Our target is CheW, a chemotaxis protein from Gammaproteobacteria that couples chemoreceptors to the kinase CheA. The site is a largely hydrophobic surface of strands and helices, bordered by loops with exposed backbone.

Here is the target: MSAVADFDTPFALLSRLDRLCRERAAGLPTSEQVREDWTGVEFRLHGIDLLAAMSEVAEIIAVPALTRIPGVKPWVLGMGNMRGMLLPVIDLERFIFGERIAGSGYRRMLVVRMGDALCGLLVQEVHGMRHYWVDEKVAELPEGIDGRLEPYLEHAFEREHRRVPVFSVEKLLESEAFMDVAT

And here is our starting design, a 73-residue minibinder: SEAVREEALRILEEAKATGDVEKAVERLVRLIEENQRDGQEVLEIIAAFGGPLGERILHDTFVLLPKRMFGSN

Modelled complex:
Amino acid sequence: MSAVADFDTPFALLSRLDRLCRERAAGLPTSEQVREDWTGVEFRLHGIDLLAAMSEVAEIIAVPALTRIPGVKPWVLGMGNMRGMLLPVIDLERFIFGERIAGSGYRRMLVVRMGDALCGLLVQEVHGMRHYWVDEKVAELPEGIDGRLEPYLEHAFEREHRRVPVFSVEKLLESEAFMDVAT
Amino acid sequence: SEAVREEALRILEEAKATGDVEKAVERLVRLIEENQRDGQEVLEIIAAFGGPLGERILHDTFVLLPKRMFGSN
Repeated sequence: MSAVADFDTPFALLSRLDRLCRERAAGLPTSEQVREDWTGVEFRLHGIDLLAAMSEVAEIIAVPALTRIPGVKPWVLGMGNMRGMLLPVIDLERFIFGERIAGSGYRRMLVVRMGDALCGLLVQEVHGMRHYWVDEKVAELPEGIDGRLEPYLEHAFEREHRRVPVFSVEKLLESEAFMDVAT
Repeated sequence: SEAVREEALRILEEAKATGDVEKAVERLVRLIEENQRDGQEVLEIIAAFGGPLGERILHDTFVLLPKRMFGSN
């Protein structure tokens, strides 16, 4: 929840203020009085929880009926339709990892912009929207991040010792491998 | 729409007669660009046409669509 959720109880507000005061007293950098919000979608891919910036996600929908395409990479699931617009659908987990880790899930897509068009990225699960403060951004990724995933990660957000990497749609779309759909 | 369906079939029949896959693909991509609401239906028509020719046309049409219809990245 956002920092606004801390206004729901006086105790939560006081606890947050107390924490900030201790950070100053301990000589930590004083945060500015104005904090910027960051919003994204948390999703699971190959058993890994990730964030995508809300600005990079146009919609979250169920997988539509697909027209299969011959002679393309196995991670190209086919072409669907979303409200009269053609929508290529990509199995993101197969693209990055070569296979799916779970036997269930894979029912929801992150719809992203690809130039003037849209692309559906099928993921293992979508967990929902998440709110972070921009000052909770950390440059270091969690330990043990799979090397196949790392080229698509920007940074992470950390709260209460949980670090969740941010997946970059921009980096995905810049990938030559992602654009090479023919076999 | 019925007109788009008829044109897609006409393009495929001409390709069957001539063997000119590249021309058929260019015409089908243009048909889809101009009639986006019917795009999936056109692809299904190509798929139903089938055979090695239909599969080749379907593949090549799909590969060209991102470059022509969806713009550059």

All the structures and binding effects we discuss are computed, not measured.

At the outset, the binder's third helix offers Gln40, Leu43 and Glu44 to the region around target Thr67 and Met79. Its fourth helix lays Glu55, Leu58, His59 and Phe62 along the target's Ile69–Val72 loop, while Met69 and Phe70 reach target Leu86 and Ala117. Each trial modifies the best design so far, which we call the incumbent.

## Trial 1: Positions 58, 63 and 70

Leu58→Phe/Val63→Ile/Phe70→His in the fourth helix is predicted to strongly disfavor binding. In the incumbent, Leu58 rests on target Ile69 and Pro70, Val63 grazes target Val181 and Ala182, and Phe70 meets target Ala117. The variant cannot be placed reliably, so we can neither read its contacts nor blame one substitution.

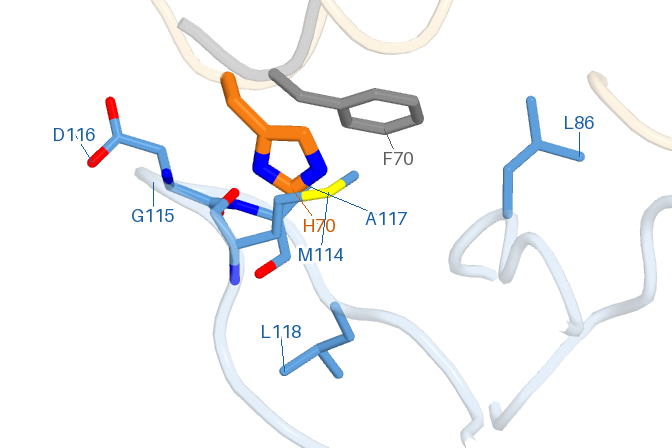
Phe70→His, overlaid on the earlier pose near target Met114, Ala117 and Leu118, with the old side chain gray, the new one orange and target residues blue. Only one of the repeated predictions is pictured each time, with dashes for its possible hydrogen bonds; a bond that most other predictions lack is treated as absent in the text.

## Trial 2: Position 63

Should the binder carry Val63→Ile alone, its predicted affinity rises sharply, and this becomes our incumbent. Isoleucine still only grazes target Val181 and Ala182. Elsewhere, binder Leu43 gains target Leu86, while binder Phe62 loses target Val181. These contacts do not explain so large a gain, but the result suggests that trial 1's trouble lies with its other substitutions.

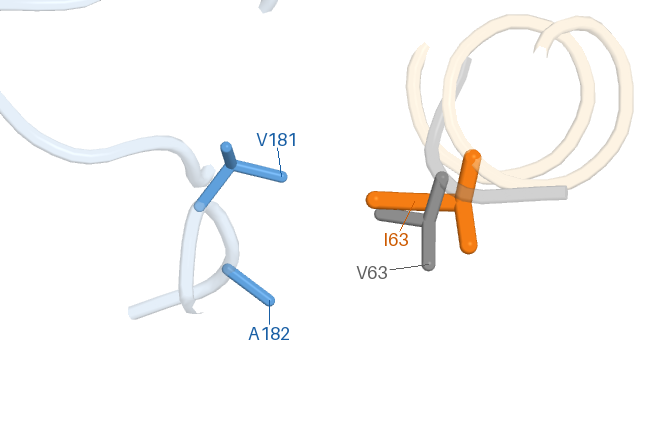
Val63→Ile beside target Val181 and Ala182.

## Trial 3: Position 55

If the binder takes on Glu55→Tyr, we expect its engagement to be severely impaired. Glutamate lies against target Pro70; with tyrosine, no dependable complex emerges. Aromatic rings often stack well on proline, but perhaps this one cannot fit.

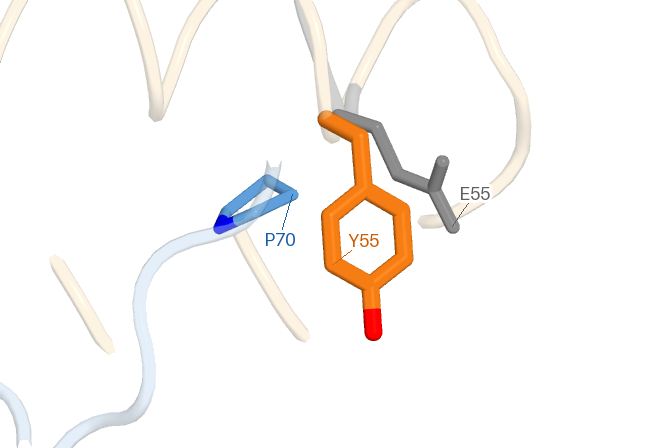
Glu55→Tyr near target Pro70, overlaid on the earlier pose.

## Trial 4: Positions 36, 37 and 40

The computed effect of Gln36→Pro/Arg37→Ala/Gln40→Leu on binding is highly unfavorable. Binder Gln36 and Arg37 only skim the target, but Gln40 hydrogen-bonds to target Thr67 and the backbone of Ala65 and Met79. Leucine's side chain cannot make those bonds, and proline may disturb the third helix. Both explanations are inferences, since the variant's placement is uncertain.

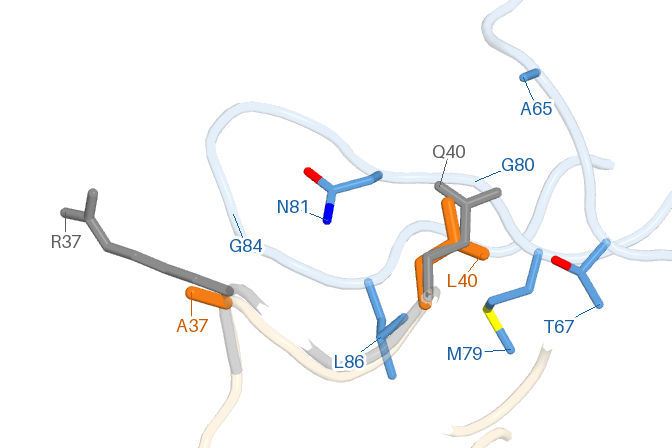
Gln40→Leu/Arg37→Ala near target Ala65, Thr67, Met79, Asn81 and Gly84.

## Trial 5: Position 40

Gln40→Asn by itself strongly disfavors predicted binding, leaving no trustworthy bound arrangement. Asparagine keeps the amide but is one carbon shorter. The likely lesson is that reaching the target backbone takes length as well as suitable chemistry.

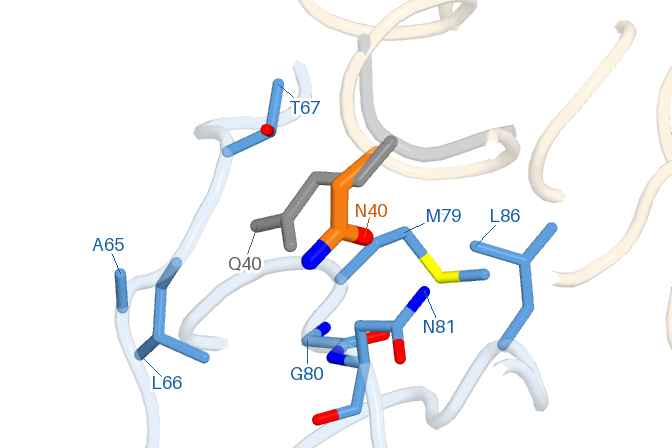
Gln40→Asn among target Ala65, Thr67 and Met79.

## Trial 6: Positions 43, 58 and 70

Should the binder carry Leu43→Gly/Leu58→Tyr/Phe70→Val, its modelled affinity falls steeply, and its position on the target becomes unclear. Glycine removes the side chain covering target Thr67, Met79 and Leu86. Tyrosine adds bulk by target Ile69 and Pro70, and valine offers less surface to target Met114 and Ala117. Any of these could be responsible.

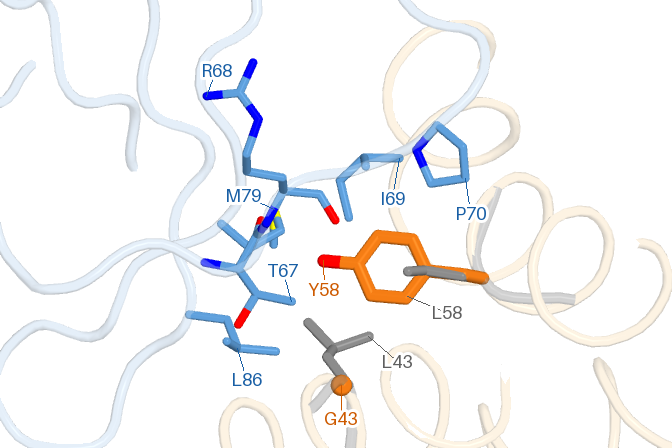
Leu58→Tyr/Leu43→Gly, overlaid on the earlier pose near target Thr67, Ile69, Pro70 and Met79.

## Trial 7: Position 40

With Gln40→Val, engagement is expected to be badly impaired. Valine is short and nonpolar, and no convincing complex forms in the prediction. Like asparagine, it presumably cannot replace glutamine's bridge between target Ala65 and Met79.

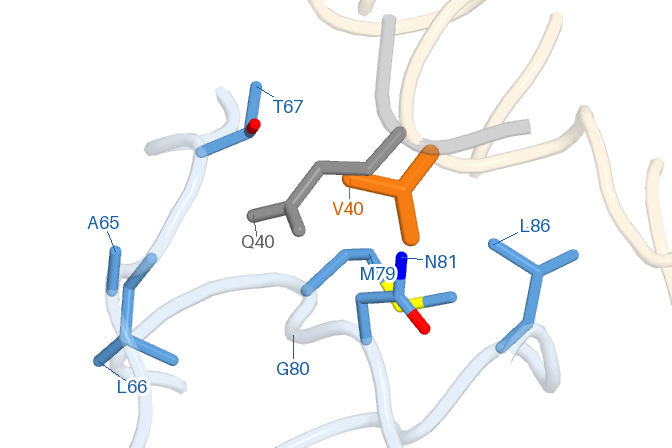
Gln40→Val among target Ala65, Thr67 and Met79.

## Trial 8: Position 58

For Leu58→Gln, the predicted effect on binding is very unfavorable. A polar amide replaces the hydrocarbon against target Ile69 and Pro70, and the binder can no longer be located with confidence. That patch probably needs a well-fitting nonpolar partner.

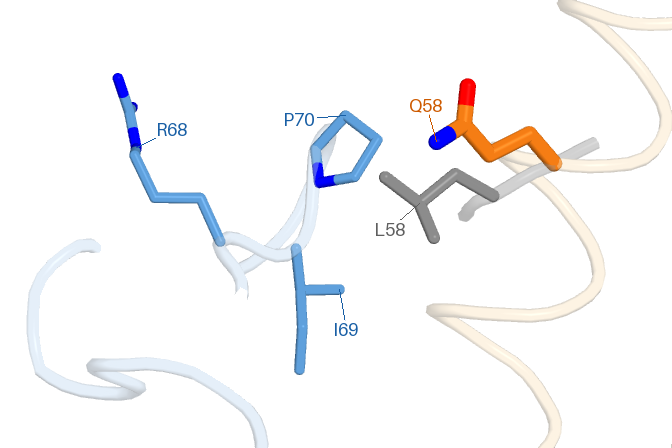
Leu58→Gln beside target Arg68, Ile69 and Pro70.

## Trial 9: Positions 55, 59 and 66

Glu55→Ala/His59→Arg/Pro66→Tyr in the fourth helix greatly favors modelled binding, and all three join Ile63 in the incumbent. Ala55 eases away from target Pro70, while Arg59 keeps histidine's contacts, including the hydrogen bond to target Gly71's backbone.

Now consider position 66. Proline makes no lasting contact, whereas tyrosine nestles against target Pro88, Phe178, Met179 and Val181 and hydrogen-bonds to the backbone of Phe178. Binder Phe62, Ile63 and Phe70 also gain contacts, and removing proline may steady the helix. Tyrosine is thus a plausible main contributor, though no variant isolates it.

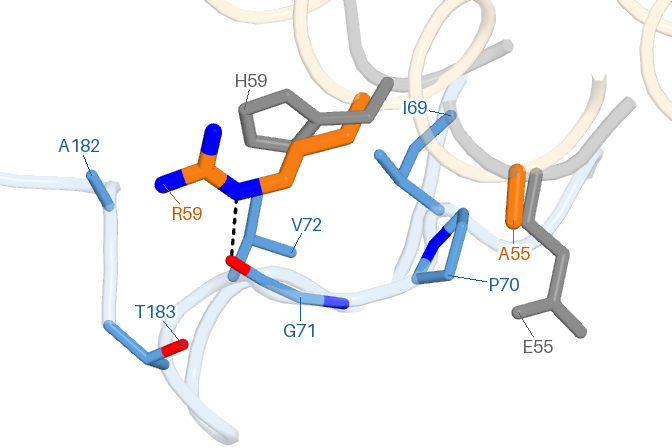
His59→Arg/Glu55→Ala along target Ile69, Pro70, Gly71 and Val72.

## Trial 10: Position 69

Should the binder carry Met69→Asn, its predicted affinity holds about steady, so the incumbent stays. Asparagine keeps target Ala117 but gives up Leu86 and Pro88. Binder Leu43 picks up target Leu86, which may compensate.

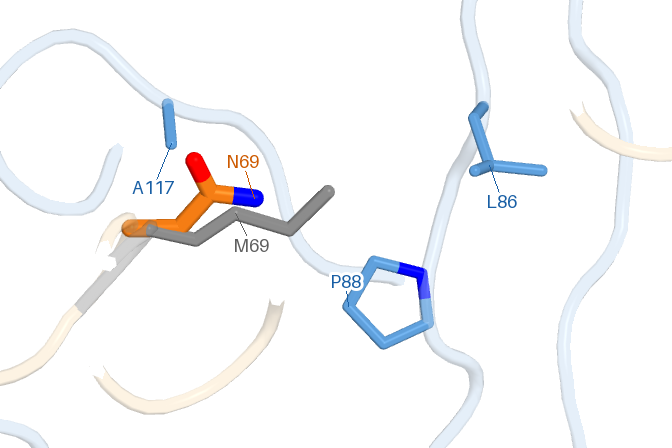
Met69→Asn near target Leu86, Pro88 and Ala117.

## Trial 11: Positions 37, 43 and 55

If the binder takes on Arg37→Lys/Leu43→Glu/Ala55→Ser, its computed engagement is greatly impaired. Lys37 makes a backbone hydrogen bond with target Gly84, and Ser55 meets target Pro70. But Glu43 loses target Met79 and scarcely reaches Thr67, and binder Gln40 loses its hydrogen bonds. A charge beside a hydrophobic patch may well dislodge this part of the helix.

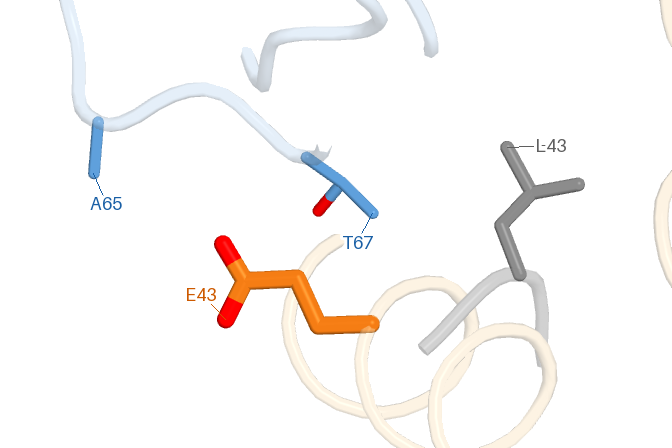
Leu43→Glu near target Ala65 and Thr67, with the old binder overlaid on the new pose.

## Trial 12: Positions 36, 40 and 66

The modelled effect of Gln36→Arg/Gln40→Leu/Tyr66→Val on binding is unfavorable. Arg36 gains target Met85, and Leu40 sits against target Met79, Gly80, Asn81 and Leu86, without glutamine's hydrogen bonds. Val66 retains only a faint touch on target Met179. The new packing apparently cannot repay the combined losses.

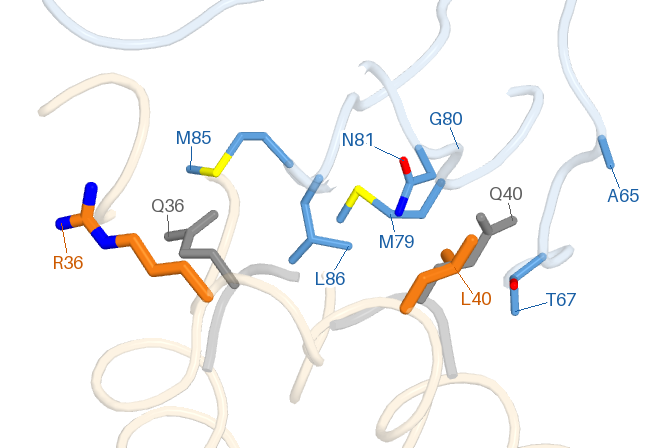
Gln40→Leu/Gln36→Arg near target Met79, Asn81, Met85 and Leu86.

## Trial 13: Positions 32, 44 and 67

Ile32→Val/Glu44→Arg/Lys67→Arg has a roughly neutral influence on predicted binding and is not kept. Val32, in the second helix, settles against target Leu86, while Arg67 remains peripheral. Arg44 still touches target Thr67, but neither it nor binder Gln40 now hydrogen-bonds there, suggesting those bonds are dispensable.

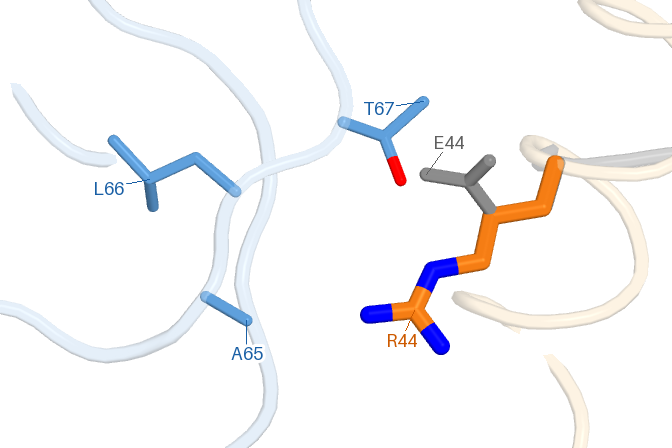
Glu44→Arg beside target Ala65, Leu66 and Thr67.

## Trial 14: Positions 55, 62 and 70

Should the binder carry Ala55→Ile/Phe62→Leu/Phe70→Tyr, its expected affinity hardly moves, and the incumbent stands. Ile55 leans on target Pro70. Leu62 keeps target Ile69 and Met79 but loses Val72, Val76 and Val181. Tyr70 preserves phenylalanine's now extensive packing and adds a hydrogen bond to target Leu118's backbone. Gains and losses may cancel.

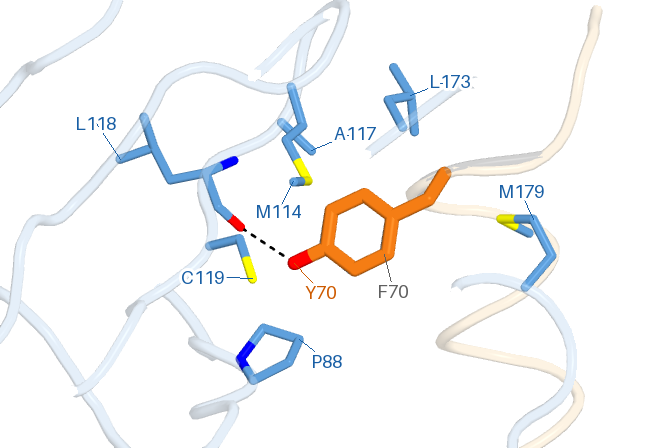
Phe70→Tyr among target Pro88, Met114, Leu118, Leu173 and Met179.

## Trial 15: Position 39

If the binder takes on Gly39→Ser, its engagement is predicted to be preserved. Glycine just brushes target Leu86; serine sits against it and hydrogen-bonds to target Asn81. However, neighboring Gln40 loses its contact with target Asn81 and its bond to Thr67. This looks like an even trade, and glycine stays.

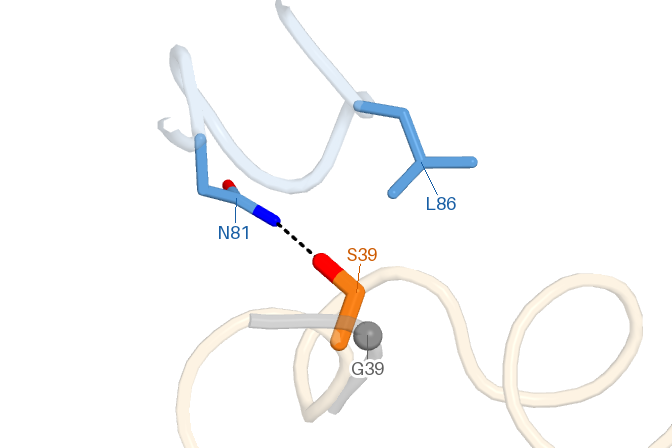
Gly39→Ser beside target Asn81 and Leu86.

## Trial 16: Positions 59, 67 and 71

For Arg59→Ser/Lys67→Phe/Gly71→Ser, the computed effect on binding is essentially null, leaving the incumbent in place. Ser59 hydrogen-bonds to the backbone of target Pro70 instead of Gly71, perhaps an equivalent hold on that loop. Binder positions 67 and 71 only skim target Met179, before and after.

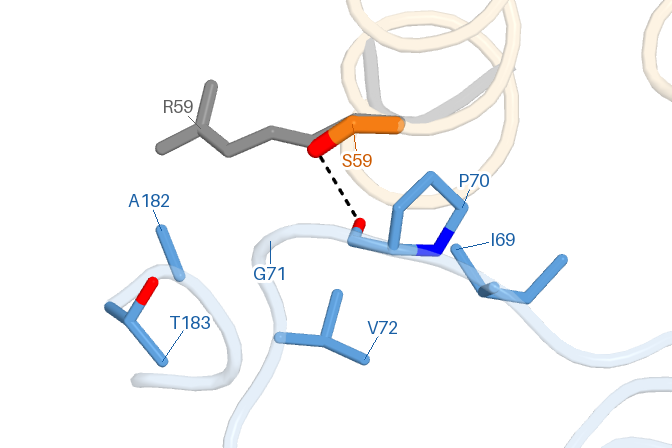
Arg59→Ser along target Ile69, Pro70, Gly71 and Val72.

## What this target wants

Our best design comes from trial 9 and carries Glu55→Ala/His59→Arg/Val63→Ile/Pro66→Tyr. It is predicted to bind far better than the start, with a confidently modelled interface.

Here is its sequence: SEAVREEALRILEEAKATGDVEKAVERLVRLIEENQRDGQEVLEIIAAFGGPLGARILRDTFILLYKRMFGSN

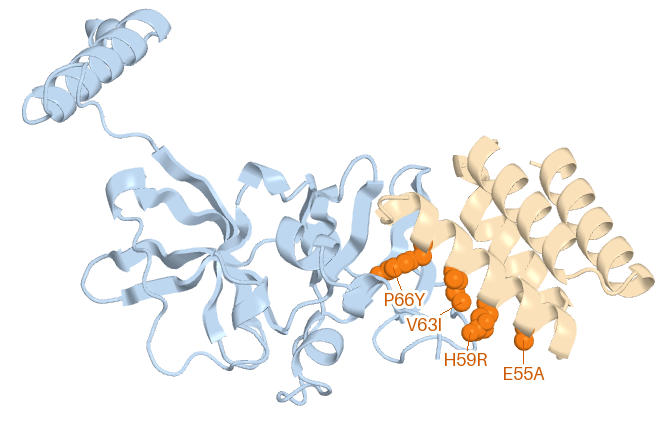
The final complex, with the target pale blue, the binder pale orange and side chains that differ from the start as orange spheres.

So what do the predictions favor? On the binder's third helix, they favor glutamine at 40, reaching the backbone of target Ala65 and Met79, with leucine at 43 beside it. On the fourth, they favor a hydrophobic face: Leu58 against target Ile69 and Pro70, then Phe62 and Ile63, then aromatic rings at 66 and 70 against the surface around target Pro88 and Met179. Binder positions 39, 44, 59, 67 and 69 look more forgiving, although every residue tried at 59 keeps a hydrogen bond to the target loop's backbone.

The predictions warn against shortening Gln40 or making it nonpolar, against a polar residue at 58, and against tyrosine at 55. Combined substitutions also cast suspicion on glycine or glutamate at 43, aromatic rings at 58 and a small side chain at 66. Extra contacts alone promise little; the favored binder covers the target's hydrophobic surface while keeping its hold on the exposed backbone.